Side-chain swaps in a nanobody against a YbaY family lipoprotein

The target is a YbaY family lipoprotein from Paracoccaceae, or possibly one domain of it: MPRFMRTVTGAILTATLAACVYTAGGAASESLRGTATYLERIALPPNAVLEVKLVDVSRMDAPAVTISSYKAPISAVPAHWQMSYEARAIEANHSYALEARITSGSDLMFITTTHNPVFTGAPDKTDLTLQRAGN

The starting nanobody, numbered sequentially like the target, is: QVQLQESGGGLVQAGGSLRLSCAASAALSSLLYVGWYRQAPGKERAAAAAANGGSIIKAADSVKGRFTISRDNAKNTVYLQMNSLKPEDTAVYYCAARRVFSSEPPYWGQGTQVTVSS

Folding the sequences together gives this model.
């Protein structure tokens, strides 16, 4: 499933075809954004940190490859996140997903436990619900 | 370090069914990417079916509609249901899993033999 939606970005509109395509394709940095939340009625400790990663999960026989990540303190959910990634890092026929966790120091509090695919041609699933770890 | 143990392999007639189990020594909620691989005689190991959090994310064309992955988090076990088996499904089947948010290599079981006779 190709990811040319962005280009769509197309947007482009247009115009000035060859040159615009040439310039636009070369160095563009893209942005991915969403929210992270959990459903338990649990207050976050003062040192809570949200991490979100964009990973290439095409190979199960190798470690996942981190394409980009976001990491910031949070005090409440839903929390907004945003990351930049190079458009060239997204390859056709690869599988990409978002993974997220909330930690407090070394303690894992919440983590994604479902597949959250992106760049599939269908709308990206960027509003993430995390589950309590160890439950 | 996570240990995976496959079971449920054996000899089965073509057209039959078999259910493989993969018991994990760690909670499945931390092992999001769980999959089944197979290695037929004289061939390289290849993905048979793979799931992320219970959803099928990859299946070989030759097994689509015949193989189903499920999981039982209470038992820390992933299953591969294999239906309408064919002789070309004969292989050693391996369970593999990888932690969410980890750069560790995947964990592999020792494999279980499945033999489909014509």
């Amino acid at each position: 499933m190709p990811r040319f939606m962005r280009t769509v970005t197309g947007a482009i509109l247009t115009a000035t075809l060859a040159a615009c395509v040439y310039t636009a394709g070369g160095a563009a940095s893209e942005s991915l954004r969403g929210t992270a939340t959990y459903l338990e009625r649990i207050a976050l400790p003062p040192n809570a940190v949200l991490e979100v990663k964009l990973v290439d999960v095409s190979r199960m026989d190798a470690p996942a490859v981190t394409i980009s990540s976001y990491k910031a303190p949070i005090s409440a959910v839903p929390a907004h996140w945003q990351m930049s990634y190079e458009a060239r890092a997204i390859e056709a026929n690869h599988s990409y997903a978002l993974e997220a966790r909330i930690t407090s120091g070394s303690d894992l509090m919440f983590i994604t436990t479902t597949h959250n695919p992106v760049f599939t041609g269908a709308p990206d699933k960027t509003d993430l619900t995390l589950q309590r770890a160890g439950n | 370090q996570v240990q995976l143990q496959e079971s449920g392999g054996g000899l089965v007639q073509a057209g039959g069914s078999l259910r493989l189990s993969c018991a994990a020594s760690a909670a499945l909620s931390s092992l999001l990417y769980v999959g089944w691989y197979r290695q037929a005689p004289g061939k390289e190991r290849a993905a048979a079916a793979a799931a992320n959090g219970g959803s099928i994310i990859k299946a070989a064309d030759s097994v689509k509609g015949r193989f189903t992955i499920s999981r039982d988090n209470a038992k820390n076990t992933v299953y591969l249901q294999m239906n309408s088996l064919k002789p070309e499904d004969t292989a050693v089947y391996y369970c593999a899993a990888r932690r969410v948010f980890s750069s560790e290599p995947p964990y592999w079981g020792q494999g279980t033999q499945v033999t489909v006779s014509s």

Every structure and binding outcome here comes from prediction, and none from measurement.

Step 1 applies p.Tyr33Arg/p.Asn52His/p.Lys58Tyr to the starting binder, our first baseline. Tyr33 in CDR1 lies against target Val57 and Met60 and hydrogen-bonds to target Glu99. In CDR2, Asn52 hydrogen-bonds to target His115, and Lys58 grazes target Ser58. Under these swaps, predicted affinity moves upward, and all three are kept. The binder repositions, with Arg33 contacting target Val57 and Ala64 and hydrogen-bonding to the target backbone at Arg59 and Ala62. His52 bonds to target Glu99 and His115, while Tyr58 has no stable partner. Arginine's reach and multiple donors plausibly suit a loop's exposed carbonyls, although this step cannot apportion credit.

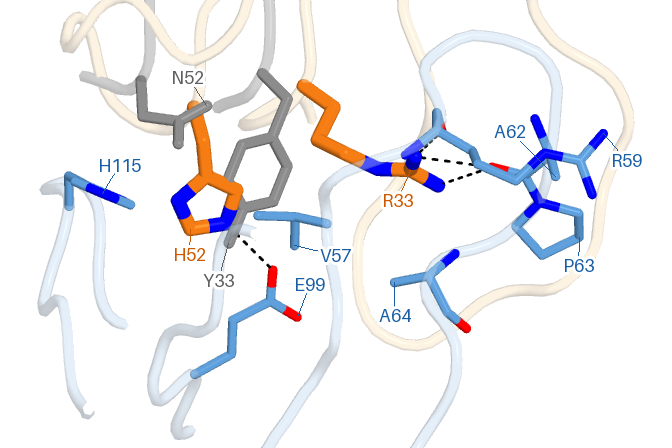
The swaps p.Tyr33Arg/p.Asn52His, with old side chains gray and new ones orange, beside target Val57, Arg59, Ala62, Glu99 and His115 in blue. Each close-up shows one of several predicted models, with close polar atoms joined by dashes; the discussion ignores those that don't recur across predictions.

Step 2 is p.Ser29Gly/p.Ser30Phe in CDR1, where both serines only brush the target around Ile111. This binder should bind more avidly than the baseline, according to the prediction, and takes its place. Phe30 settles against target Ile111 and Ala133, while Gly29 stays marginal. Covering a nonpolar patch with an aromatic ring is a likely benefit, though glycine's flexibility could also contribute.

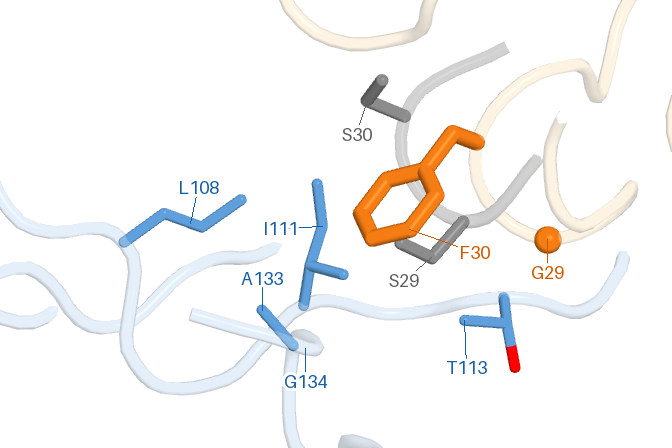
The swaps p.Ser29Gly/p.Ser30Phe near target Ile111, Thr113 and Ala133.

Step 3 is p.Gly35Trp/p.Phe101Trp/p.Ser103Val. Gly35 in CDR1 scarcely reaches target Met60. In CDR3, Phe101 covers target Glu51, Lys53, Glu99, Ala100, Arg101 and Ile111, and Ser103 rests on target Pro63. The prediction flags this variant as probably looser than the baseline, which stands. Trp101 covers the same residues, Trp35 meets target Met60, and Val103 nearly loses target Pro63. Binder Tyr37 loses its packing and binder Arg98 its hydrogen bond with target Met60, so crowding there is one possible cause.

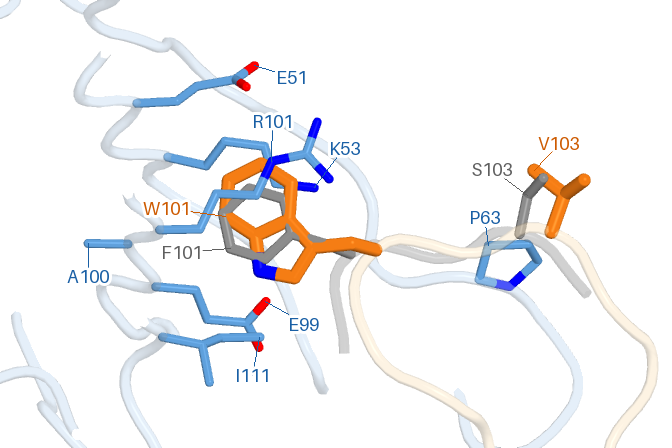
The swaps p.Phe101Trp/p.Ser103Val with target Lys53, Pro63, Glu99 and Arg101.

Step 4 is p.Leu32Phe/p.Phe101Leu. Leu32 in CDR1 sits against target Thr113 and Thr114, and Phe101 lies across the target strands around Glu99. The pair is predicted to render the binder far less potent at binding, and is dropped. In the altered pose, Phe32 finds no lasting contact, Leu101 reaches only target Glu99, Arg101 and Ile111, and Arg33 trades its backbone bonds for a salt bridge with target Glu99. Either swap could be responsible.

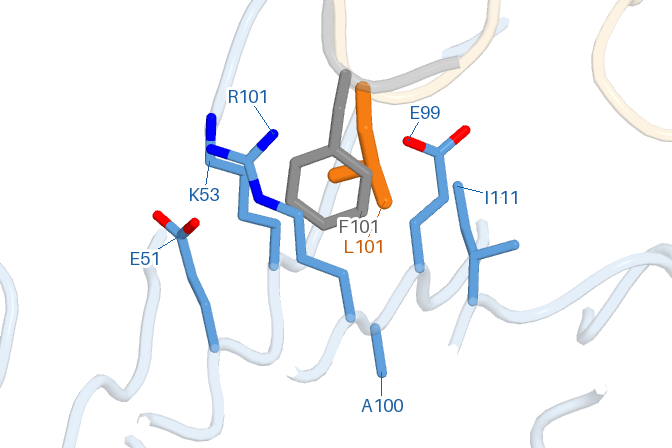
The swap p.Phe101Leu beside target Lys53, Glu99, Arg101 and Ile111.

Step 5 is p.Phe101Met alone, replacing the CDR3 ring on that same strand surface. Its computed effect on binding is positive, and Met101 joins the baseline. Methionine keeps all the ring's partners except target Glu51. Elsewhere, binder Ser55 gains a hydrogen bond to target His115, while His52 loses its bond to target Glu99. A long, flexible side chain may fit better among the aliphatic stems of these charged residues, though the contacts alone do not settle why.

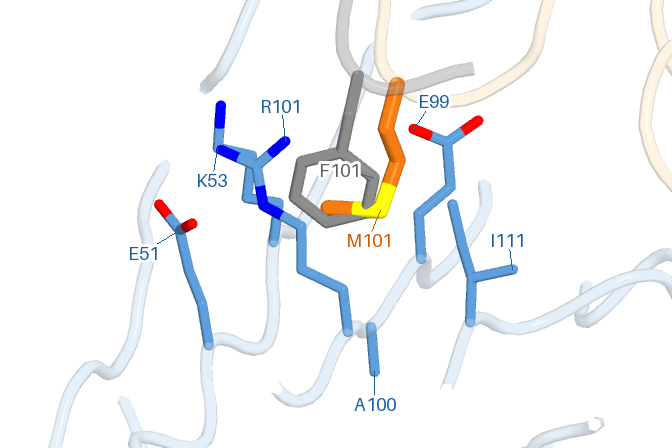
The swap p.Phe101Met among target Glu51, Lys53, Glu99, Arg101 and Ile111.

Step 6 is p.Phe30Ser/p.Arg33Tyr, restoring two starting residues. Phe30 now leans on target Ile111 and Thr113, and Arg33 bonds to the target loop at Arg59 and Ala62. Under this pair, modelled affinity moves downward, so the baseline stays. Ser30 hardly reaches target Ile111, while Tyr33 bonds to the backbone of target Val57, Arg59 and Met60. Lost nonpolar cover and a changed hold on the loop are both plausible costs.

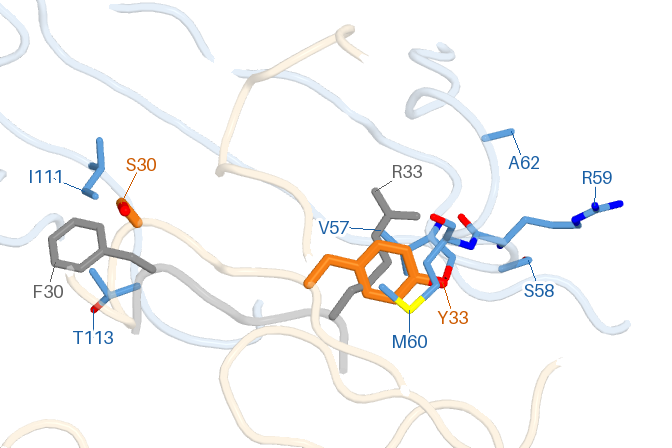
The swaps p.Phe30Ser/p.Arg33Tyr with target Arg59, Met60, Ala62, Ile111 and Thr113.

Step 7 is p.Phe30Leu/p.Arg33Tyr/p.His52Arg. Phe30 and Arg33 have the contacts just described, and His52 touches target Val57 and bonds to target His115. This binder is expected to bind far less avidly than the baseline and is set aside. The pose moves, Leu30 retains only target Ile111, and Tyr33 holds only target Met60. Arg52 keeps histidine's partners and adds a salt bridge to target Glu99, which apparently cannot offset the other changes.

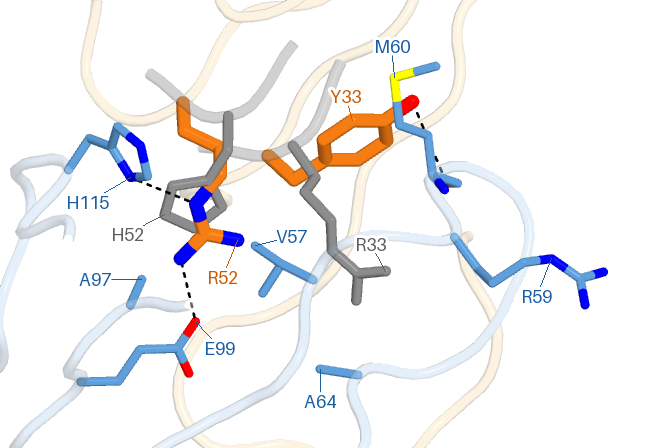
The swaps p.Arg33Tyr/p.His52Arg near target Val57, Met60, Glu99 and His115.

Step 8 is p.Gly29Phe/p.Arg33Ser. Gly29 skims target Thr112 and Thr113, and Arg33 spans the target loop from Val57 to Ala64. The pair is flagged in prediction as probably looser than the baseline and is not kept. Phe29 finds no steady partner, and Ser33 touches only target Met60. Serine is presumably too short to reproduce arginine's backbone bonds, although the new ring may carry its own cost.

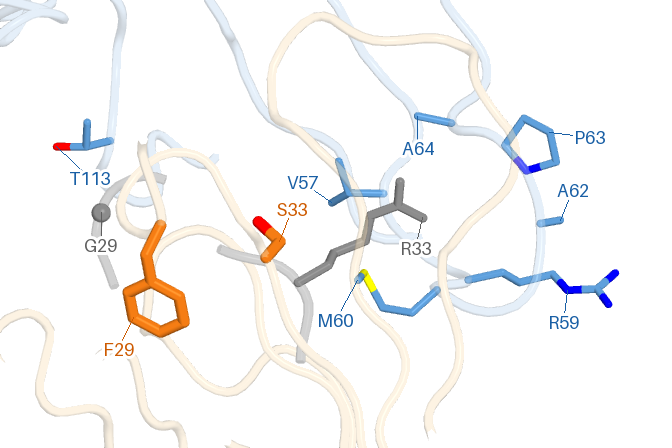
The swaps p.Gly29Phe/p.Arg33Ser beside target Arg59, Met60, Ala62 and Thr113.

Step 9 is p.His52Tyr/p.Gly53Leu in CDR2. His52 bonds to target His115, which Gly53 only grazes. The modelling suggests a binder far less potent at binding than the baseline, which remains. Tyr52 bonds to target Glu99 instead, and Leu53 lands on target Thr113 and Thr114. As the pose changes, binder Leu32 loses those threonines and Phe30 loses target Ile111. The added bulk seems to displace existing contacts.

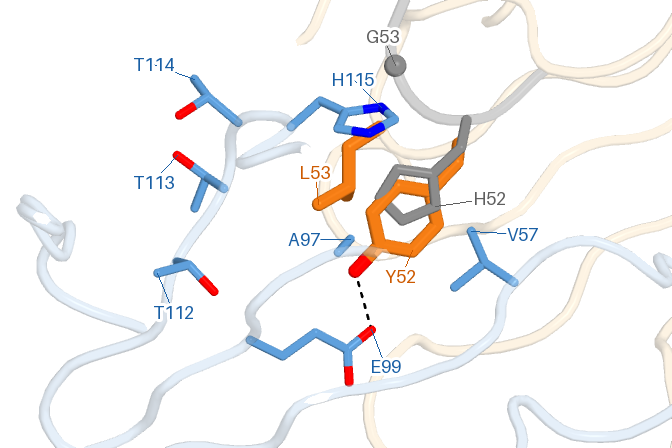
The swaps p.His52Tyr/p.Gly53Leu with target Glu99, Thr113, Thr114 and His115.

Step 10 is p.Arg33Tyr by itself, replacing the side chain that bonds to the backbone of target Arg59 and Ala62. Its predicted effect on binding is strongly negative, so arginine stays. Tyr33 bonds to the backbone of target Val57 and Met60, while binder Ser55 and Ile57 lose contacts. Arginine's particular hold on the loop may therefore help seat CDR2 as well. The contacts do not explain why step 6, which includes this swap, suffers less.

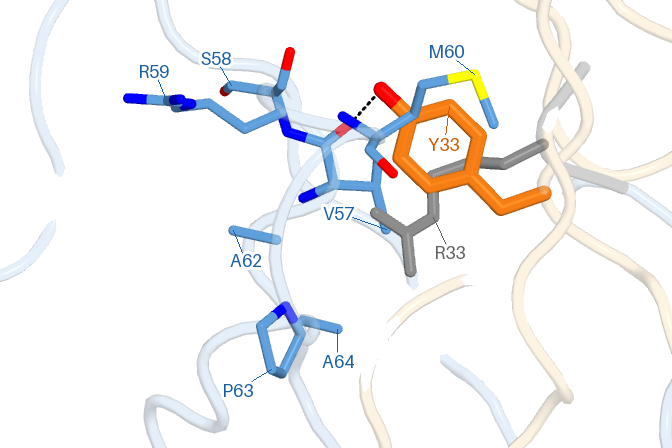
The swap p.Arg33Tyr against target Val57, Arg59, Met60, Ala62 and Ala64.

Step 11 is p.Ala96Asp at the base of CDR3, where alanine makes only faint contact with target Met60. Under this swap, computed affinity moves sharply downward, and alanine is retained. Asp96 has no consistent target contact, yet Arg33 loses its bond to target Ala62 and Leu32 leaves target Thr114. A charge in a probably sheltered position may disturb the surrounding binder loops.

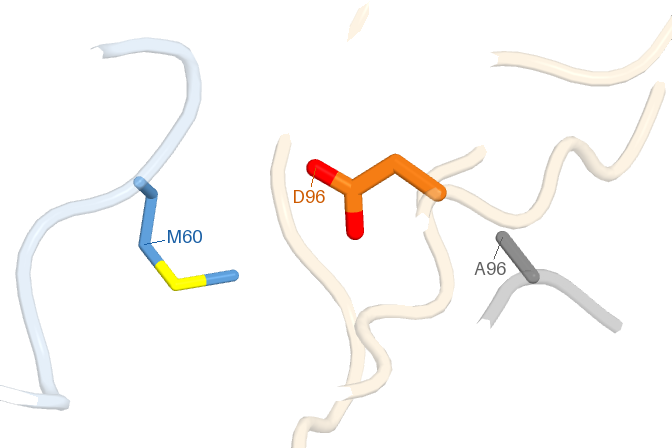
The swap p.Ala96Asp near target Met60.

Step 12 is p.Gly29His/p.Met101Val. Gly29 lies at the edge of target Thr112 and Thr113, and Met101 stretches over the target strands. This binder is predicted to bind much less avidly than the baseline and is discarded. His29 gains contact with target Thr113 and a bond to the backbone of target Gly134, but Val101 scarcely reaches the strands. Short, branched valine probably leaves that surface uncovered, though its effect is not isolated.

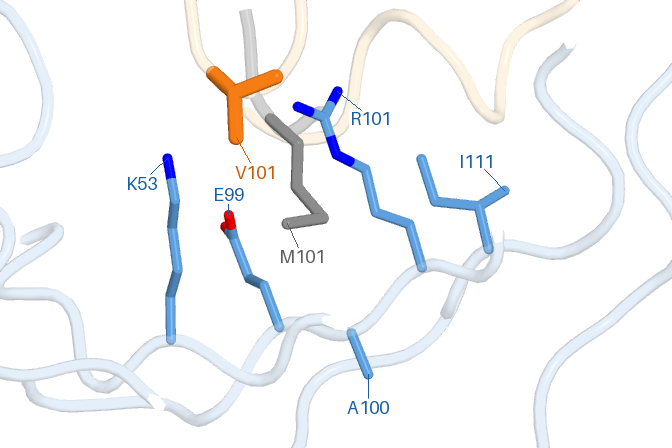
The swap p.Met101Val beside target Lys53, Glu99, Arg101 and Ile111.

Step 13 is p.Gly53Pro/p.Met101Phe. Gly53 brushes target His115, and Met101 rests on the target strands around Glu99. The prediction flags the pair as probably far looser than the baseline, which holds. Phe101 makes broad contact and Pro53 very little, but the binder shifts and Arg33 abandons its backbone bonds for target Glu99. Step 5 already favors methionine, and proline may add to the cost by constraining the CDR2 backbone.

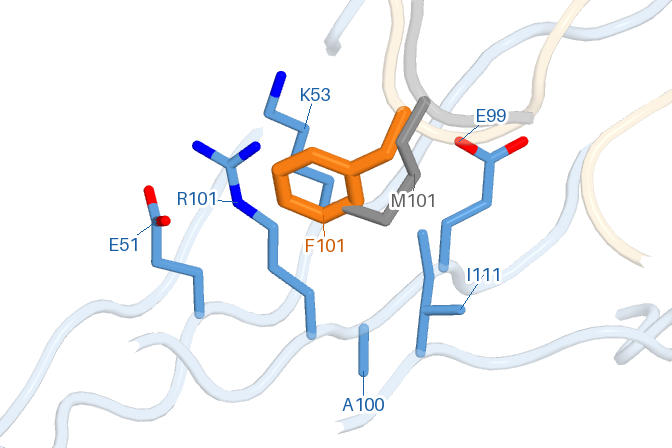
The swap p.Met101Phe among target Glu51, Lys53, Glu99 and Arg101.

Step 14 is p.Ile57Val in CDR2, where isoleucine lies against target Ser58 and Ser95. The swap may render the binder less potent at binding, as modelled, so isoleucine stays. The new valine keeps target Ser95 but exchanges target Ser58 for target Val57, and binder Ser55 loses its bond to target His115. Removing a single carbon seems enough to change how CDR2 sits.

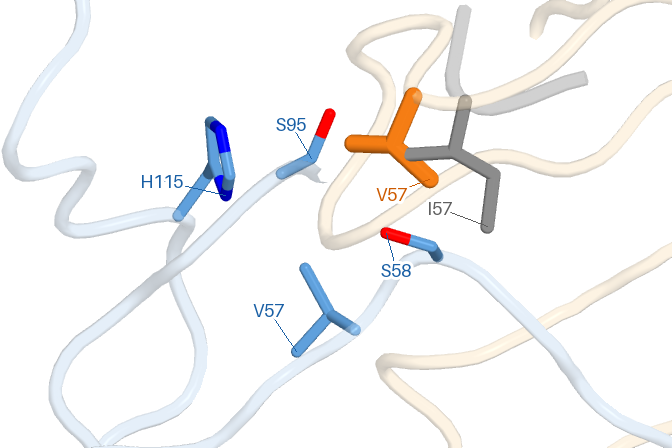
The binder swap p.Ile57Val with target Val57, Ser58, Ser95 and His115.

Step 15 is p.Leu32Phe alone, replacing the leucine on target Thr113 and Thr114. Its modelled effect on binding is strongly negative, and the baseline is unchanged. Phe32 holds no stable contact, the pose moves, and Arg33 again turns from the loop backbone to target Glu99. The ring probably cannot fit where leucine does, which could by itself account for step 4.

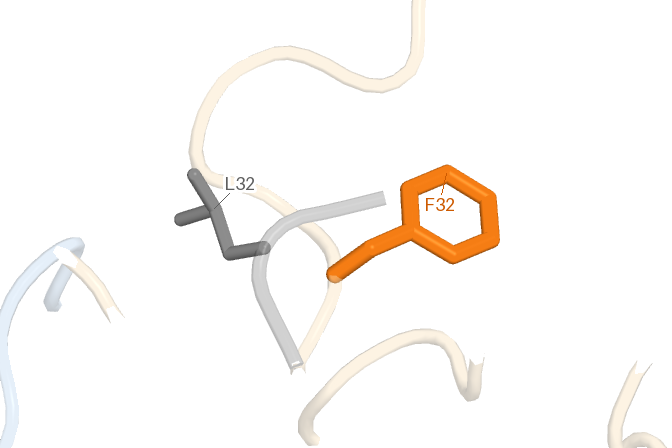
The swap p.Leu32Phe, with the old binder laid onto the new pose and no target residue close enough to draw.

Step 16 is p.Phe30Leu/p.His52Ala. Phe30 covers target Ile111 and Thr113, and His52 contacts target Val57 and His115. Under these swaps, expected affinity moves downward, and neither is kept. Leu30 holds only target Ile111, and Ala52 touches target His115 without a hydrogen bond. In the new pose, Arg33 leaves its backbone partners for target Glu99 and His115, perhaps drawn into the space that histidine vacates.

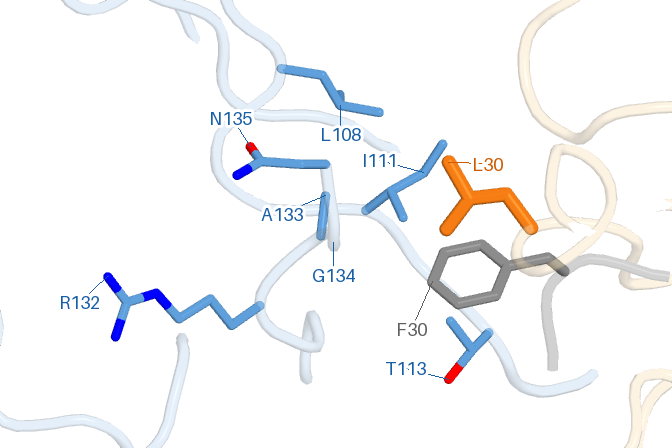
The swap p.Phe30Leu near target Leu108, Ile111 and Thr113.

Step 17 is p.Arg33Tyr/p.His52Arg/p.Met101Phe, replacing the binder's contacts with the target loop backbone, target His115 and the target strands, respectively. By prediction, this binder should bind far less avidly than the baseline, and it is not adopted. All three new residues engage target Glu99: Tyr33 by a hydrogen bond, Arg52 by a salt bridge and Phe101 by a backbone hydrogen bond. These apparently do not repay the lost loop bonds and the contacts given up by binder Ser55 and Ile57.

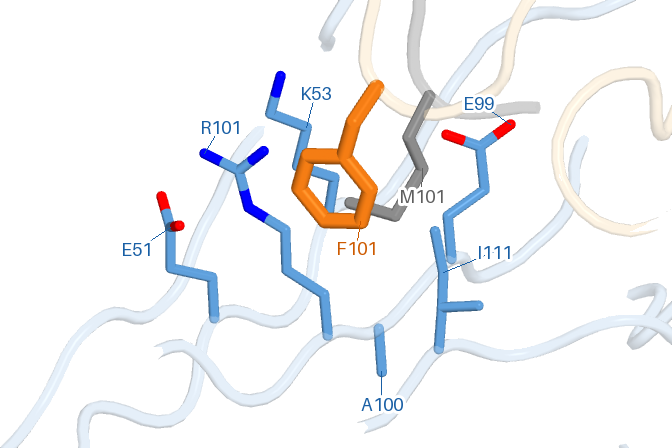
The swap p.Met101Phe with target Lys53, Glu99, Ala100 and Arg101.

The best design overall is the baseline from step 5, which carries p.Ser29Gly/p.Ser30Phe/p.Tyr33Arg/p.Asn52His/p.Lys58Tyr/p.Phe101Met and is predicted to bind far better than the start: QVQLQESGGGLVQAGGSLRLSCAASAALGFLLRVGWYRQAPGKERAAAAAAHGGSIIYAADSVKGRFTISRDNAKNTVYLQMNSLKPEDTAVYYCAARRVMSSEPPYWGQGTQVTVSS

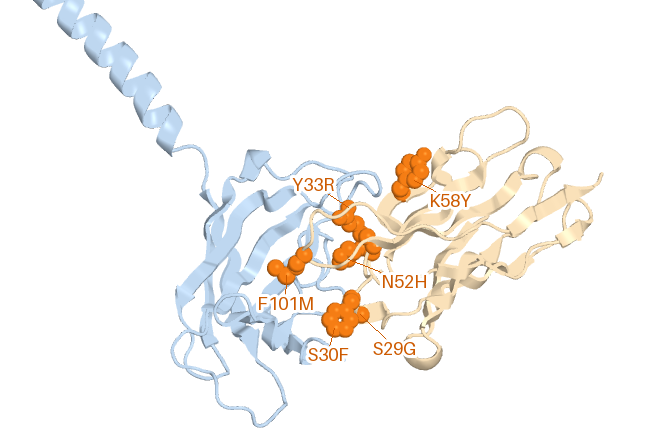
The final complex, with the target pale blue, the binder pale orange and the side chains that differ from the start as orange spheres.

Against this target, the predictions favor a binder that holds the loop around target Met60 while covering the nearby strands. Single swaps give the clearest support to four binder residues: arginine at 33 to bond with the loop backbone, leucine at 32 against target Thr113 and Thr114, isoleucine at 57 against target Ser58 and Ser95, and long, flexible methionine at 101 on the strands. Combined swaps also suggest an aromatic residue at 30 over target Ile111, and histidine at 52, followed by glycine, facing target His115. Binder Tyr37, Ala50 and Arg98 surround target Met60, binder Ser55 bonds to target His115, and binder Val100 meets target Ile111, though these positions are untested.

The predictions disfavor phenylalanine at binder position 32, tyrosine at 33 and aspartate at 96, and less certainly bulk at 35, leucine or proline at 53, and a short side chain at 101. They also argue against chasing a salt bridge to target Glu99, since every variant that gains one gives up the bonds from Arg33 to the loop backbone and is predicted to bind more weakly.